# Swapping residues in a nanobody against a RelE/ParE family toxin

The target was a type II toxin-antitoxin system RelE/ParE family toxin from Cyclobacteriaceae.

Target sequence: MGKPEIIWDVKARNSLKKQIDHIKKDSLQAAEKIRDDIFDILDDLPANPLKFPSDKFKTDNDGNSRAFEKHGLRIAYLVSESYIKILRVRHVKQEPQQY

Starting nanobody, numbered sequentially along the chain: QVQLVESGGGLVQAGGSLRLSCAASESISSFKTMGWFRQAPGPEREFVATILWLIDFPYYRNSVKGRFTISRDNAKNTVYLQMNNMKPEDTAVYYCAASRRWTSRDPDTLDYWGQGTQVTVSS

The two are predicted to dock like this:
């Protein structure tokens, strides 16, 4: 089976951009580090899509909704046969919501 | 097969401006990272500018910050490098590059390369 492609929910992409842009206001160097670290994880994710734990905020999770935390951001994704879909990006201090 | 074709190189006076274009044989939206590298006499291609399209986050070599701008035109399937206030040290062959990975600065991780276009800045 080939490596799944990463696709993005539009709200997740917009939230990531907003979070990184906010960090840029304080430090461009910090924003660059956070960008590089998160995208290195995402570049490697297709080789092992179940690397990170099941997402405890996903209602009726069958084990395919996963999440990781890096630099204070929580990134939730869904694993399917041909794709990994990034579903949500939030700061870990924001109020978590079921989805 | 992916093809990247640079154009817009040439001779420019110091302090002048030049715009490079890179036409892609497929949609530039299919690449996660695109950018520009250059090679002066010597063994290494050096990073000039790259961008992660997903979050519109450009990254520039320090020596070109404020002078060079990377941009795109999706309708023309083209990426640009606007080079202002050019200096003799900007003289090089400039290469367009692209990747299906988000890695932005390491030339060894770029999947696709153009043929290069010569840029010469006279003093």
């Amino acid at each position: 089976m080939g490596k799944p492609e990463i696709i993005w929910d539009v709200k997740a992409r917009n939230s990531l951009k907003k979070q990184i842009d906010h960090i840029k206001k304080d430090s461009l160097q910090a924003a660059e580090k956070i960008r590089d670290d998160i995208f290195d994880i995402l570049d490697d994710l297709p080789a092992n899509p179940l690397k990170f734990p099941s997402d405890k905020f996903k209602t009726d999770n069958d084990g395919n909704s996963r999440a990781f935390e890096k630099h204070g951001l929580r990134i939730a994704y869904l694993v399917s046969e041909s794709y990994i879909k990034i579903l949500r990006v939030r700061h870990v201090k924001q109020e978590p919501q079921q989805y | 097969q992916v093809q990247l074709v640079e154009s817009g190189g040439g001779l420019v006076q110091a302090g002048g401006s030049l715009r490079l274009s890179c036409a892609a044989s497929e949609s530039i939206s299919s690449f996660k990272t695109m950018g520009w590298f250059r090679q002066a006499p010597g063994p290494e291609r050096e990073f000039v500018a790259t961008i992660l399209w997903l979050i519109d986050f450009p990254y520039y070599r320090n020596s070109v910050k404020g002078r060079f701008t990377i941009s795109r035109d999706n309708a023309k399937n083209t990426v640009y490098l606007q080079m202002n206030n050019m200096k003799p040290e900007d003289t090089a062959v400039y290469y367009c590059a692209a990747s299906r990975r988000w890695t932005s600065r390491d030339p060894d991780t770029l999947d696709y390369w153009g043929q290069g276009t010569q840029v010469t800045v006279s003093s």

Every structure and binding effect described here was predicted by computation, not measured.

## Round 1: I to L at position 55, F to M at position 57

In the binder's CDR2 loop, I55 touched the target's K17 and F39, while F57 lay against a broad patch including I20, E32 and R35. Bearing these swaps, the binder was predicted to bind far less strongly.

L55 traded target K17 for L16, M57 kept only I20, and the binder's T103 lost its hydrogen bonds to target D43. A flexible methionine probably could not cover the same surface as a ring. The starting sequence remained the working design.

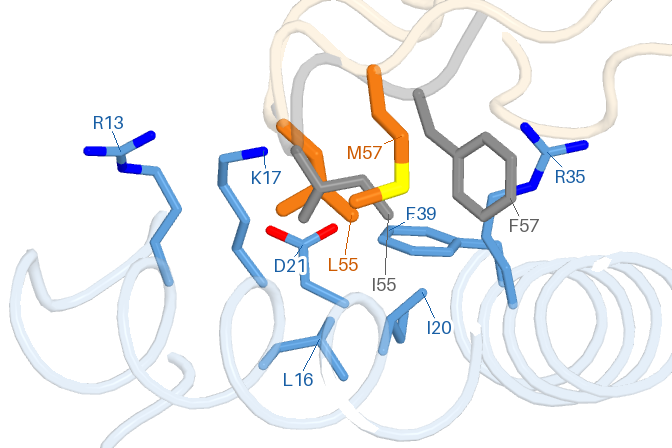
Positions 55 (I to L) and 57 (F to M), with old side chains gray, new ones orange and target residues, including K17, I20 and F39, blue. The close-ups each come from a single predicted structure, whose polar contacts are dashed; the discussion ignores those that don't recur across predictions.

## Round 2: Y to I at position 59, R to Y at position 101

The binder's Y59, in CDR2, rested on target E32, and R101, in CDR3, on target D43. Against the working design, the pair was predicted to make a much poorer binder, and it was dropped.

I59 shifted to target R35, while Y101 left D43 and only grazed K3. Losing the contact with D43 may have contributed.

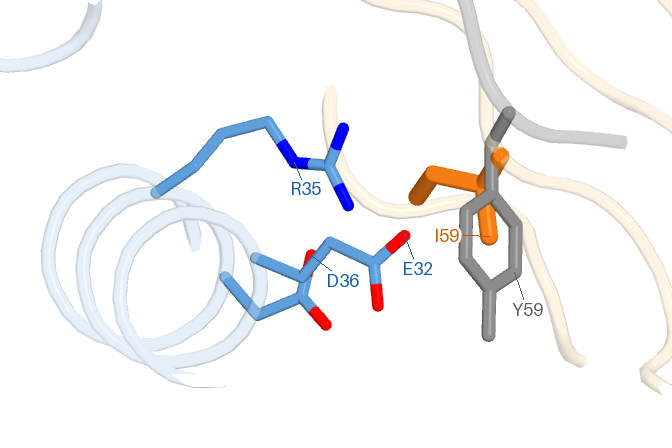
Y to I at position 59, near target E32, R35 and D36.

## Round 3: Y to N at position 59, T to N at position 103

Binder Y59 leaned on target E32, and CDR3's T103 hydrogen-bonded to target D43 through both side chain and backbone. Once both asparagines were in place, the modelled binder held the target more tightly, and it became the working design.

N103 kept the backbone bond, touched target F39, and hydrogen-bonded to D40 and the backbone of D36. N59 moved against target R35, which also gained a bond to the backbone of binder P58. A neutral amide can donate hydrogen bonds without bringing negative charge, which probably suited the acidic helix facing position 103.

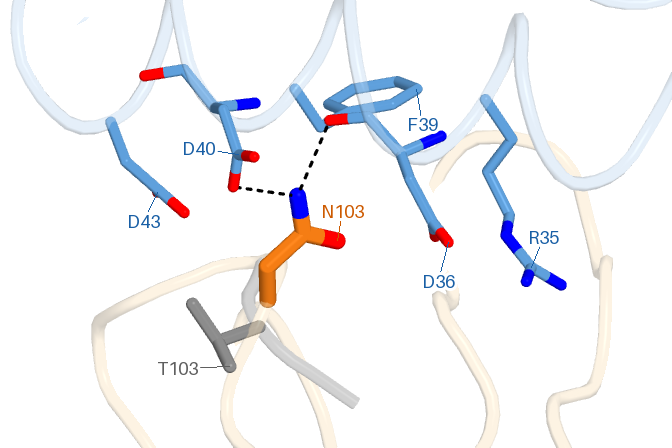
T to N at position 103, beside target D36, F39, D40 and D43.

## Round 4: L to T at position 54, N to D at position 103

CDR2's L54 sat against the target's W8, R13 and F39, while binder N103 bonded to D36, D40 and D43. With these swaps, predicted binding was far weaker, and neither was kept.

The variant could not be placed reliably on the target, so its contacts offered no explanation. Repulsion between D103 and the target's aspartates was one plausible cause.

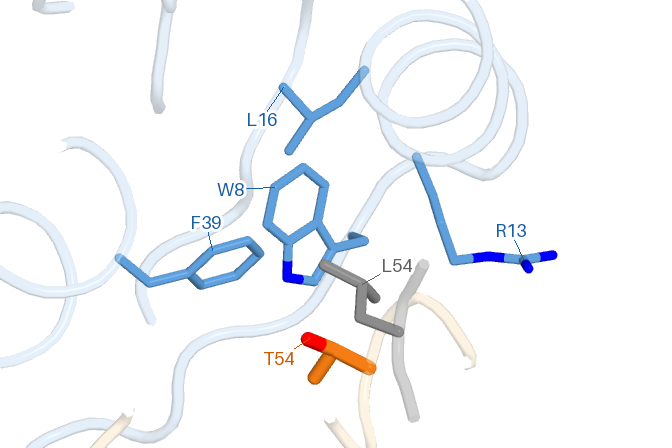
L to T at position 54, with target W8, R13, L16 and F39.

## Round 5: R to K at position 101, N to D at position 103

Binder R101 formed salt bridges with target D43 and D44, close to N103's hydrogen bonds. Compared with the working design, this variant was expected to be a far poorer binder and was set aside.

K101 only brushed D43, D103 found no stable partner, and the binder's P58 and N59 let go of target R35. Unlike asparagine, aspartate has no side-chain hydrogen to donate, and its charge probably clashed with this acidic surface.

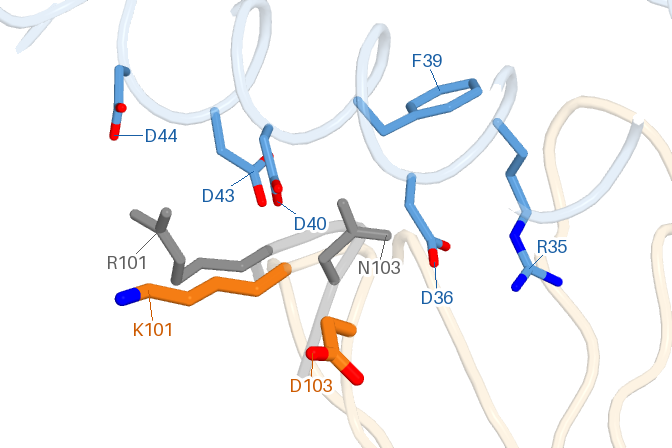
Positions 101 (R to K) and 103 (N to D), facing target D36, D40, D43 and D44.

## Round 6: L to I at position 52, W to Y at position 102

CDR2's L52 touched target R35 and F39. CDR3's W102 lay against target I6, F39, L42 and D43, with a backbone bond to D43. Once the swaps were made, the binder was predicted to bind more tightly, and both entered the working design.

I52 kept leucine's contacts. Y102 gave up target I6 but retained the rest and added a hydrogen bond to W8. Tyrosine may have helped by combining a ring with a polar tip, although neither swap was tested alone.

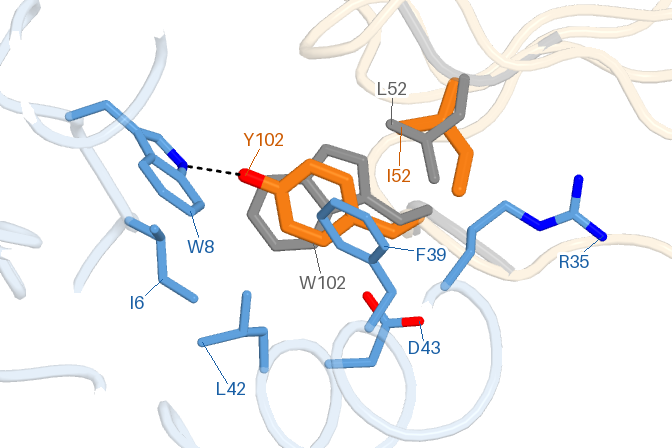
Positions 52 (L to I) and 102 (W to Y), with target W8, R35, F39 and L42.

## Round 7: I to L at position 52, Y to M at position 102

Binder I52 contacted target R35 and F39, while Y102 bonded to W8 and rested on F39, L42 and D43. Carrying these swaps, the binder had a much lower predicted affinity, and both were discarded.

L52 touched only F39. M102 reached the same target residues that tryptophan had, but lacked the bond to W8. Since leucine simply restored the earlier residue, the size of the drop suggested that position 102 benefited from a ring.

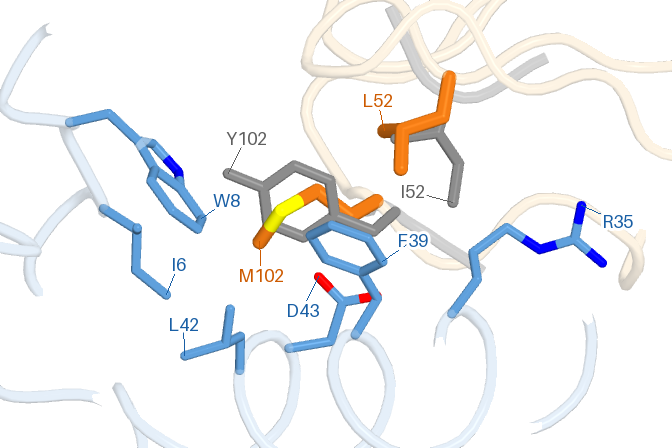
Positions 52 (I to L) and 102 (Y to M), near target I6, W8, F39 and L42.

## Round 8: L to N at position 54, I to F at position 55

Binder L54 covered target W8, R13 and F39, and I55 touched L16, K17 and F39. Set against the working design, the result was predicted to be a better binder, and it took over that role.

N54 made just a backbone bond to target R13, while F55 spread across W8, R13, L16 and F39 and made a backbone bond to K17. Binder F57 shifted from target K24 and L28 toward K17 and F39, and I52 left R35. The new ring apparently took over leucine's hydrophobic patch, so the swaps may have worked as a pair.

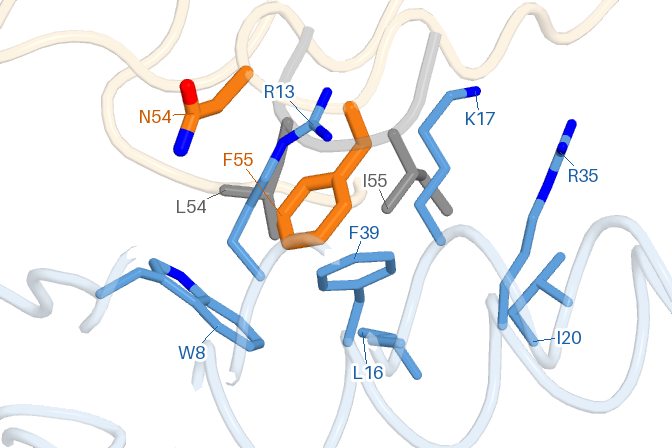
Positions 54 (L to N) and 55 (I to F), against target W8, R13, L16 and F39.

## Round 9: F to W at position 57, N to T at position 103

Binder F57 lay on target K17, I20, R35 and F39, and N103 bonded to D36, D40 and D43. After these swaps, modelled binding was far looser, so the working design stood.

W57 reached no additional residues. T103 bonded to D40 and D43 but missed the backbone of D36. Binder Y102 also lost target L42, and binder R105 came near the similarly charged target R35. Either the bulkier ring or the shorter threonine could have unsettled the fit.

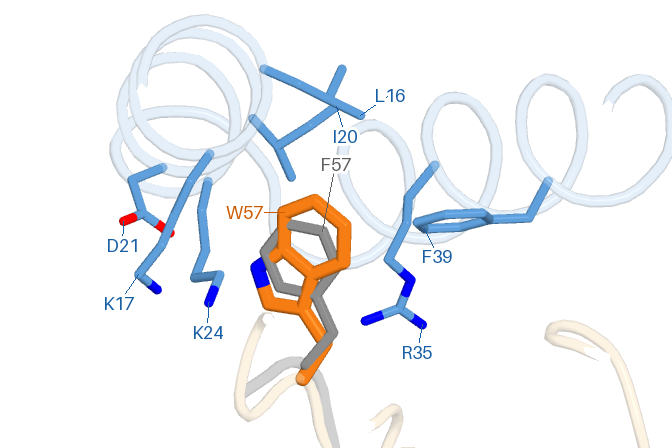
F to W at position 57, among target K17, I20, R35 and F39.

## Round 10: S to T at position 29, S to A at position 30

Both serines, in the binder's CDR1, only skimmed E5 on a target strand. Bearing the swaps, the binder was predicted to bind with about the same strength, and the working design stayed unchanged.

T29 and A30 were just as peripheral, probably leaving little to gain or lose.

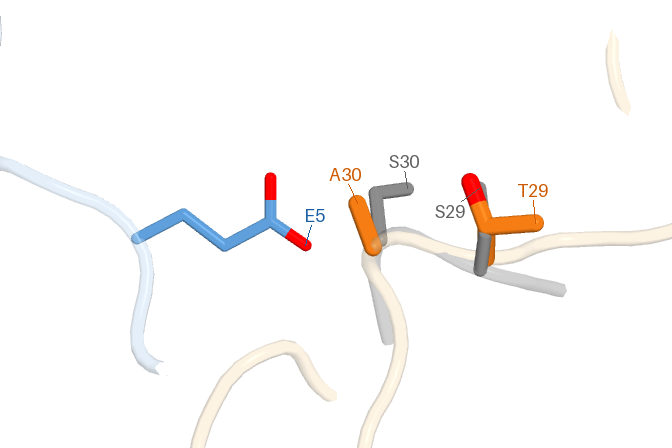
Positions 29 (S to T) and 30 (S to A), near target E5.

## Round 11: P to E at position 58, Y to S at position 102

The backbone of CDR2's P58 bonded to target R35, while binder Y102 spanned W8, F39, L42 and D43. Relative to the working design, the prediction was for a much poorer binder, and the pair was dropped.

E58 hardly met R35 despite its opposite charge. S102 bonded to D43 and touched F39 but lost W8 and L42, and binder K32 left target E5 and I6 for D43. Serine was probably too small for the site, and losing proline may have loosened CDR2.

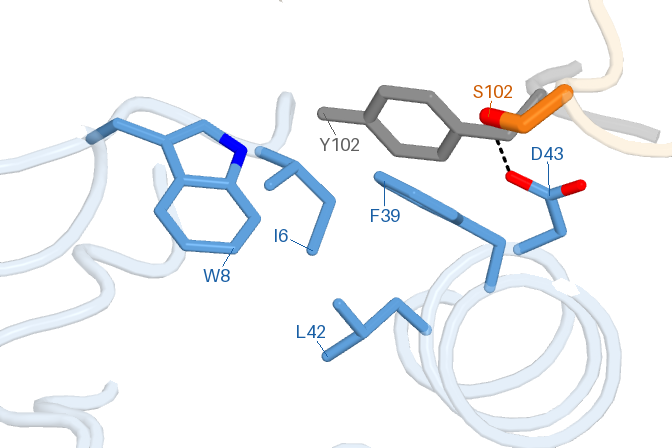
Y to S at position 102, with target W8, F39, L42 and D43.

## Round 12: F to Y at position 55, P to Q at position 58

Binder F55 covered target W8, R13, L16 and F39, and P58 bonded to R35. Once tyrosine and glutamine replaced them, predicted binding became far looser, and neither was retained.

Y55 kept the packing and Q58 kept the bond, but the backbone bonds from binder positions 54 and 55 to target R13 and K17 disappeared. The added hydroxyl or the loss of proline's rigidity may have displaced the loop.

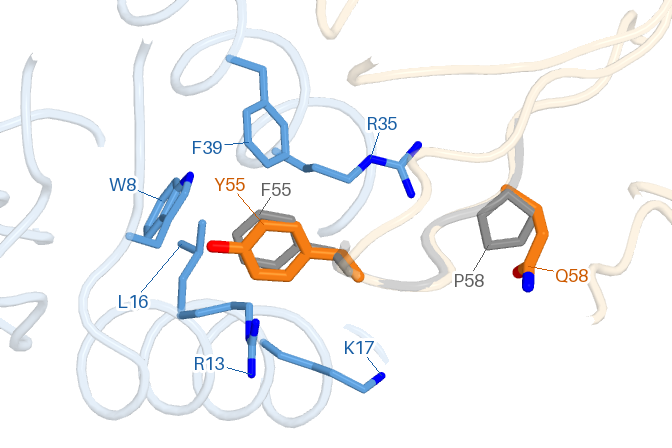
Positions 55 (F to Y) and 58 (P to Q), with target R13, K17, R35 and F39.

## Round 13: N to Y at position 54, F to G at position 55

Binder N54 made a backbone bond to target R13, beside F55's hydrophobic patch. With this pair, the binder was expected to bind much less strongly, and the working design was kept.

Y54 touched target W8 and R13, but G55 made no lasting contact. A ring one position earlier apparently could not replace F55's reach to L16 and F39.

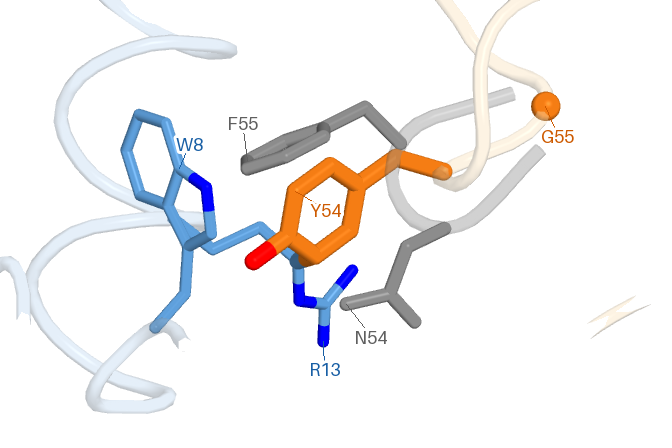
Positions 54 (N to Y) and 55 (F to G) near target W8 and R13, with the old binder laid onto the new pose.

## Round 14: N to W at position 59, R to N at position 105

Binder N59 hydrogen-bonded to target R35, and CDR3's R105 formed a salt bridge with D36. Against the working design, these swaps were predicted to leave a far poorer binder and were not kept.

W59 lay on R35 and D36 without a hydrogen bond, N105 had no consistent partner, and binder N54 lost its bond to target R13. The added bulk probably could not repay the lost polar interactions.

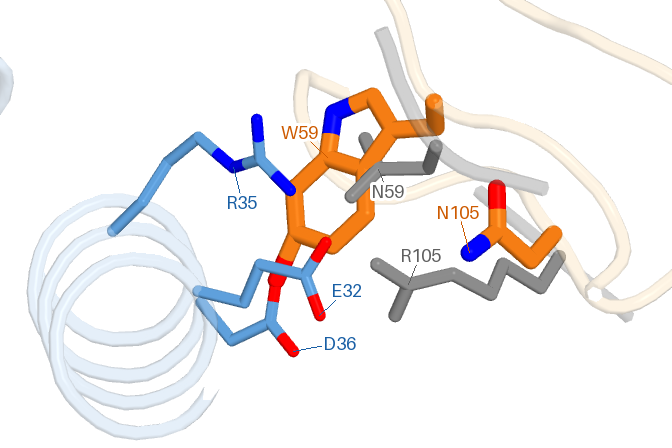
Positions 59 (N to W) and 105 (R to N), near target E32, R35 and D36.

## Round 15: S to K at position 29, R to L at position 101

Binder S29 grazed target E5, while R101 rested on D43 and formed a salt bridge with D44. Once swapped, the binder was predicted to bind much as before, and the working design remained.

K29 still only grazed E5. L101 lost the salt bridge but stayed against D43, unlike the earlier tyrosine and lysine. That packing may therefore have mattered more than charge.

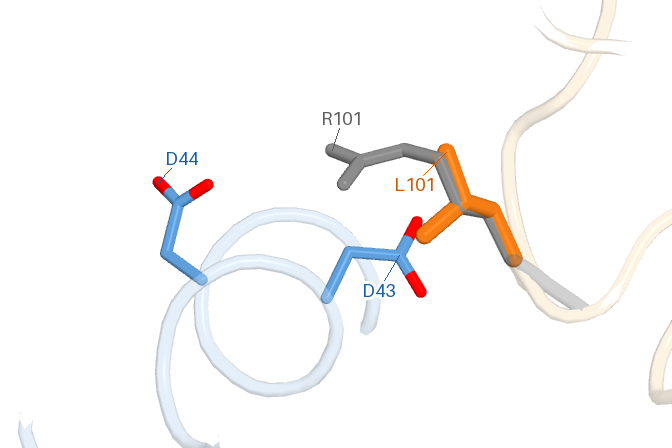
R to L at position 101, beside target D43 and D44.

## Round 16: S to R at position 30, Y to V at position 102

Binder S30 lay at the fringe of target E5, and Y102 contacted W8, F39, L42 and D43. Bearing arginine and valine, the binder had far weaker computed binding and was set aside.

R30 settled on no partner. V102 kept only F39 and the backbone bond to D43, suggesting again that a short side chain could not fill this site.

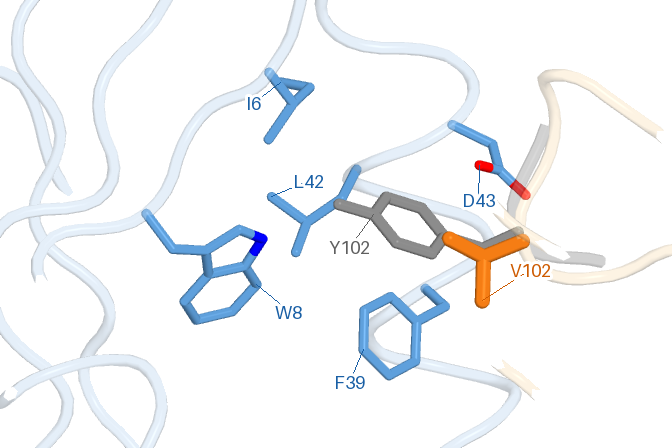
Y to V at position 102, with target W8, F39, L42 and D43.

## Round 17: F to D at position 55, F to Y at position 57

The binder's two rings together covered target W8, R13, L16, K17, I20, R35 and F39. Compared with the working design, the variant was predicted to be much poorer at binding, and it was discarded.

D55 formed a salt bridge with target R13, and Y57 bonded to the backbone of K17 while keeping most of its packing. These new bonds apparently could not offset F55's lost hydrophobic contacts and N54's lost bond to R13.

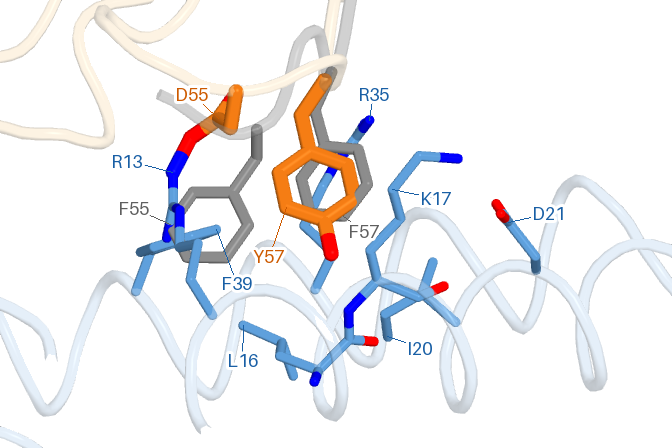
Positions 55 (F to D) and 57 (F to Y), with target R13, K17, I20 and F39.

## Round 18: P to K at position 58, Y to D at position 102

Binder P58 bonded to target R35, and Y102 sat among W8, F39, L42 and D43. Once these charges were introduced, modelled binding was far looser, and neither swap was kept.

No dependable arrangement of the complex emerged, so any explanation was tentative. In the earlier pose, K58 would have sat near positive R35 and D102 near negative D43, inviting repulsion at both sites.

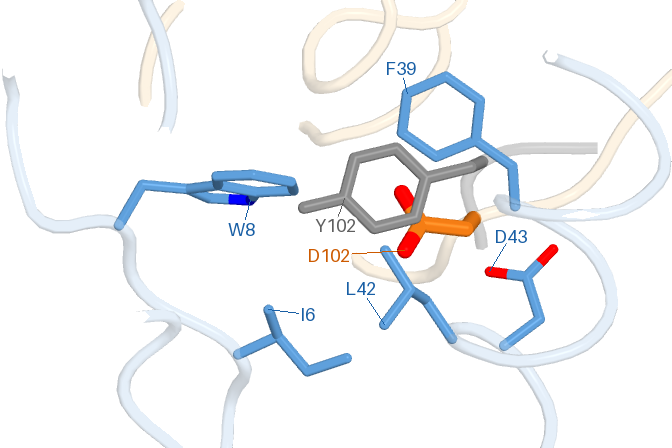
Y to D at position 102 near target F39, L42 and D43, with the variant laid onto the earlier design's pose.

## The final design

The best design came from round 8 and carried I52, N54, F55, N59, Y102 and N103. It was predicted to bind far better than the start, with a confidently modelled interface.

Final sequence: QVQLVESGGGLVQAGGSLRLSCAASESISSFKTMGWFRQAPGPEREFVATIIWNFDFPNYRNSVKGRFTISRDNAKNTVYLQMNNMKPEDTAVYYCAASRRYNSRDPDTLDYWGQGTQVTVSS

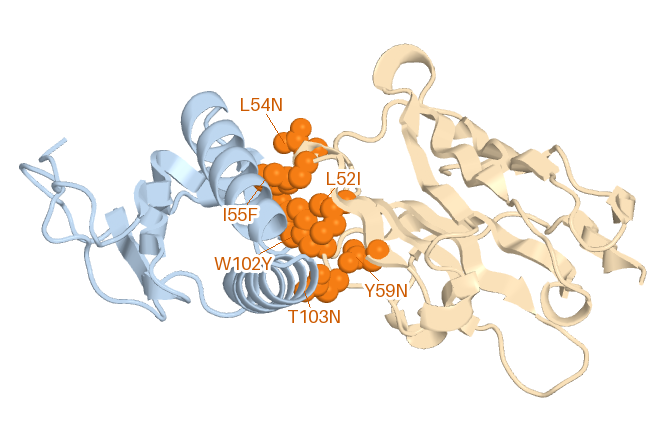
The whole final complex, with the target pale blue, the binder pale orange and the changed side chains as orange spheres.

## What this target wants

The predictions favored a binder whose CDR2 and CDR3 surrounded the target's F39. In CDR2, that meant phenylalanine at 55 against target W8, R13 and L16, another at 57 against I20 and R35, and an aliphatic residue at 52. Binder N54, P58 and N59 supplied hydrogen bonds to target R13 and R35.

In CDR3, they favored an aromatic residue at 102, preferably tyrosine reaching target W8, and neutral asparagine at 103 facing the acidic helix. Position 101 accepted arginine or leucine against target D43. Salt bridges from binder K32, K65 and R105 to target E5, E32 and D36 completed the interface, while binder positions 29 and 30 seemed to matter little.

Because swaps came in pairs, individual effects remained inferences. Still, the predictions argued against removing the rings at 55, 57 or 102, replacing P58, or putting negative charge at 102 or 103.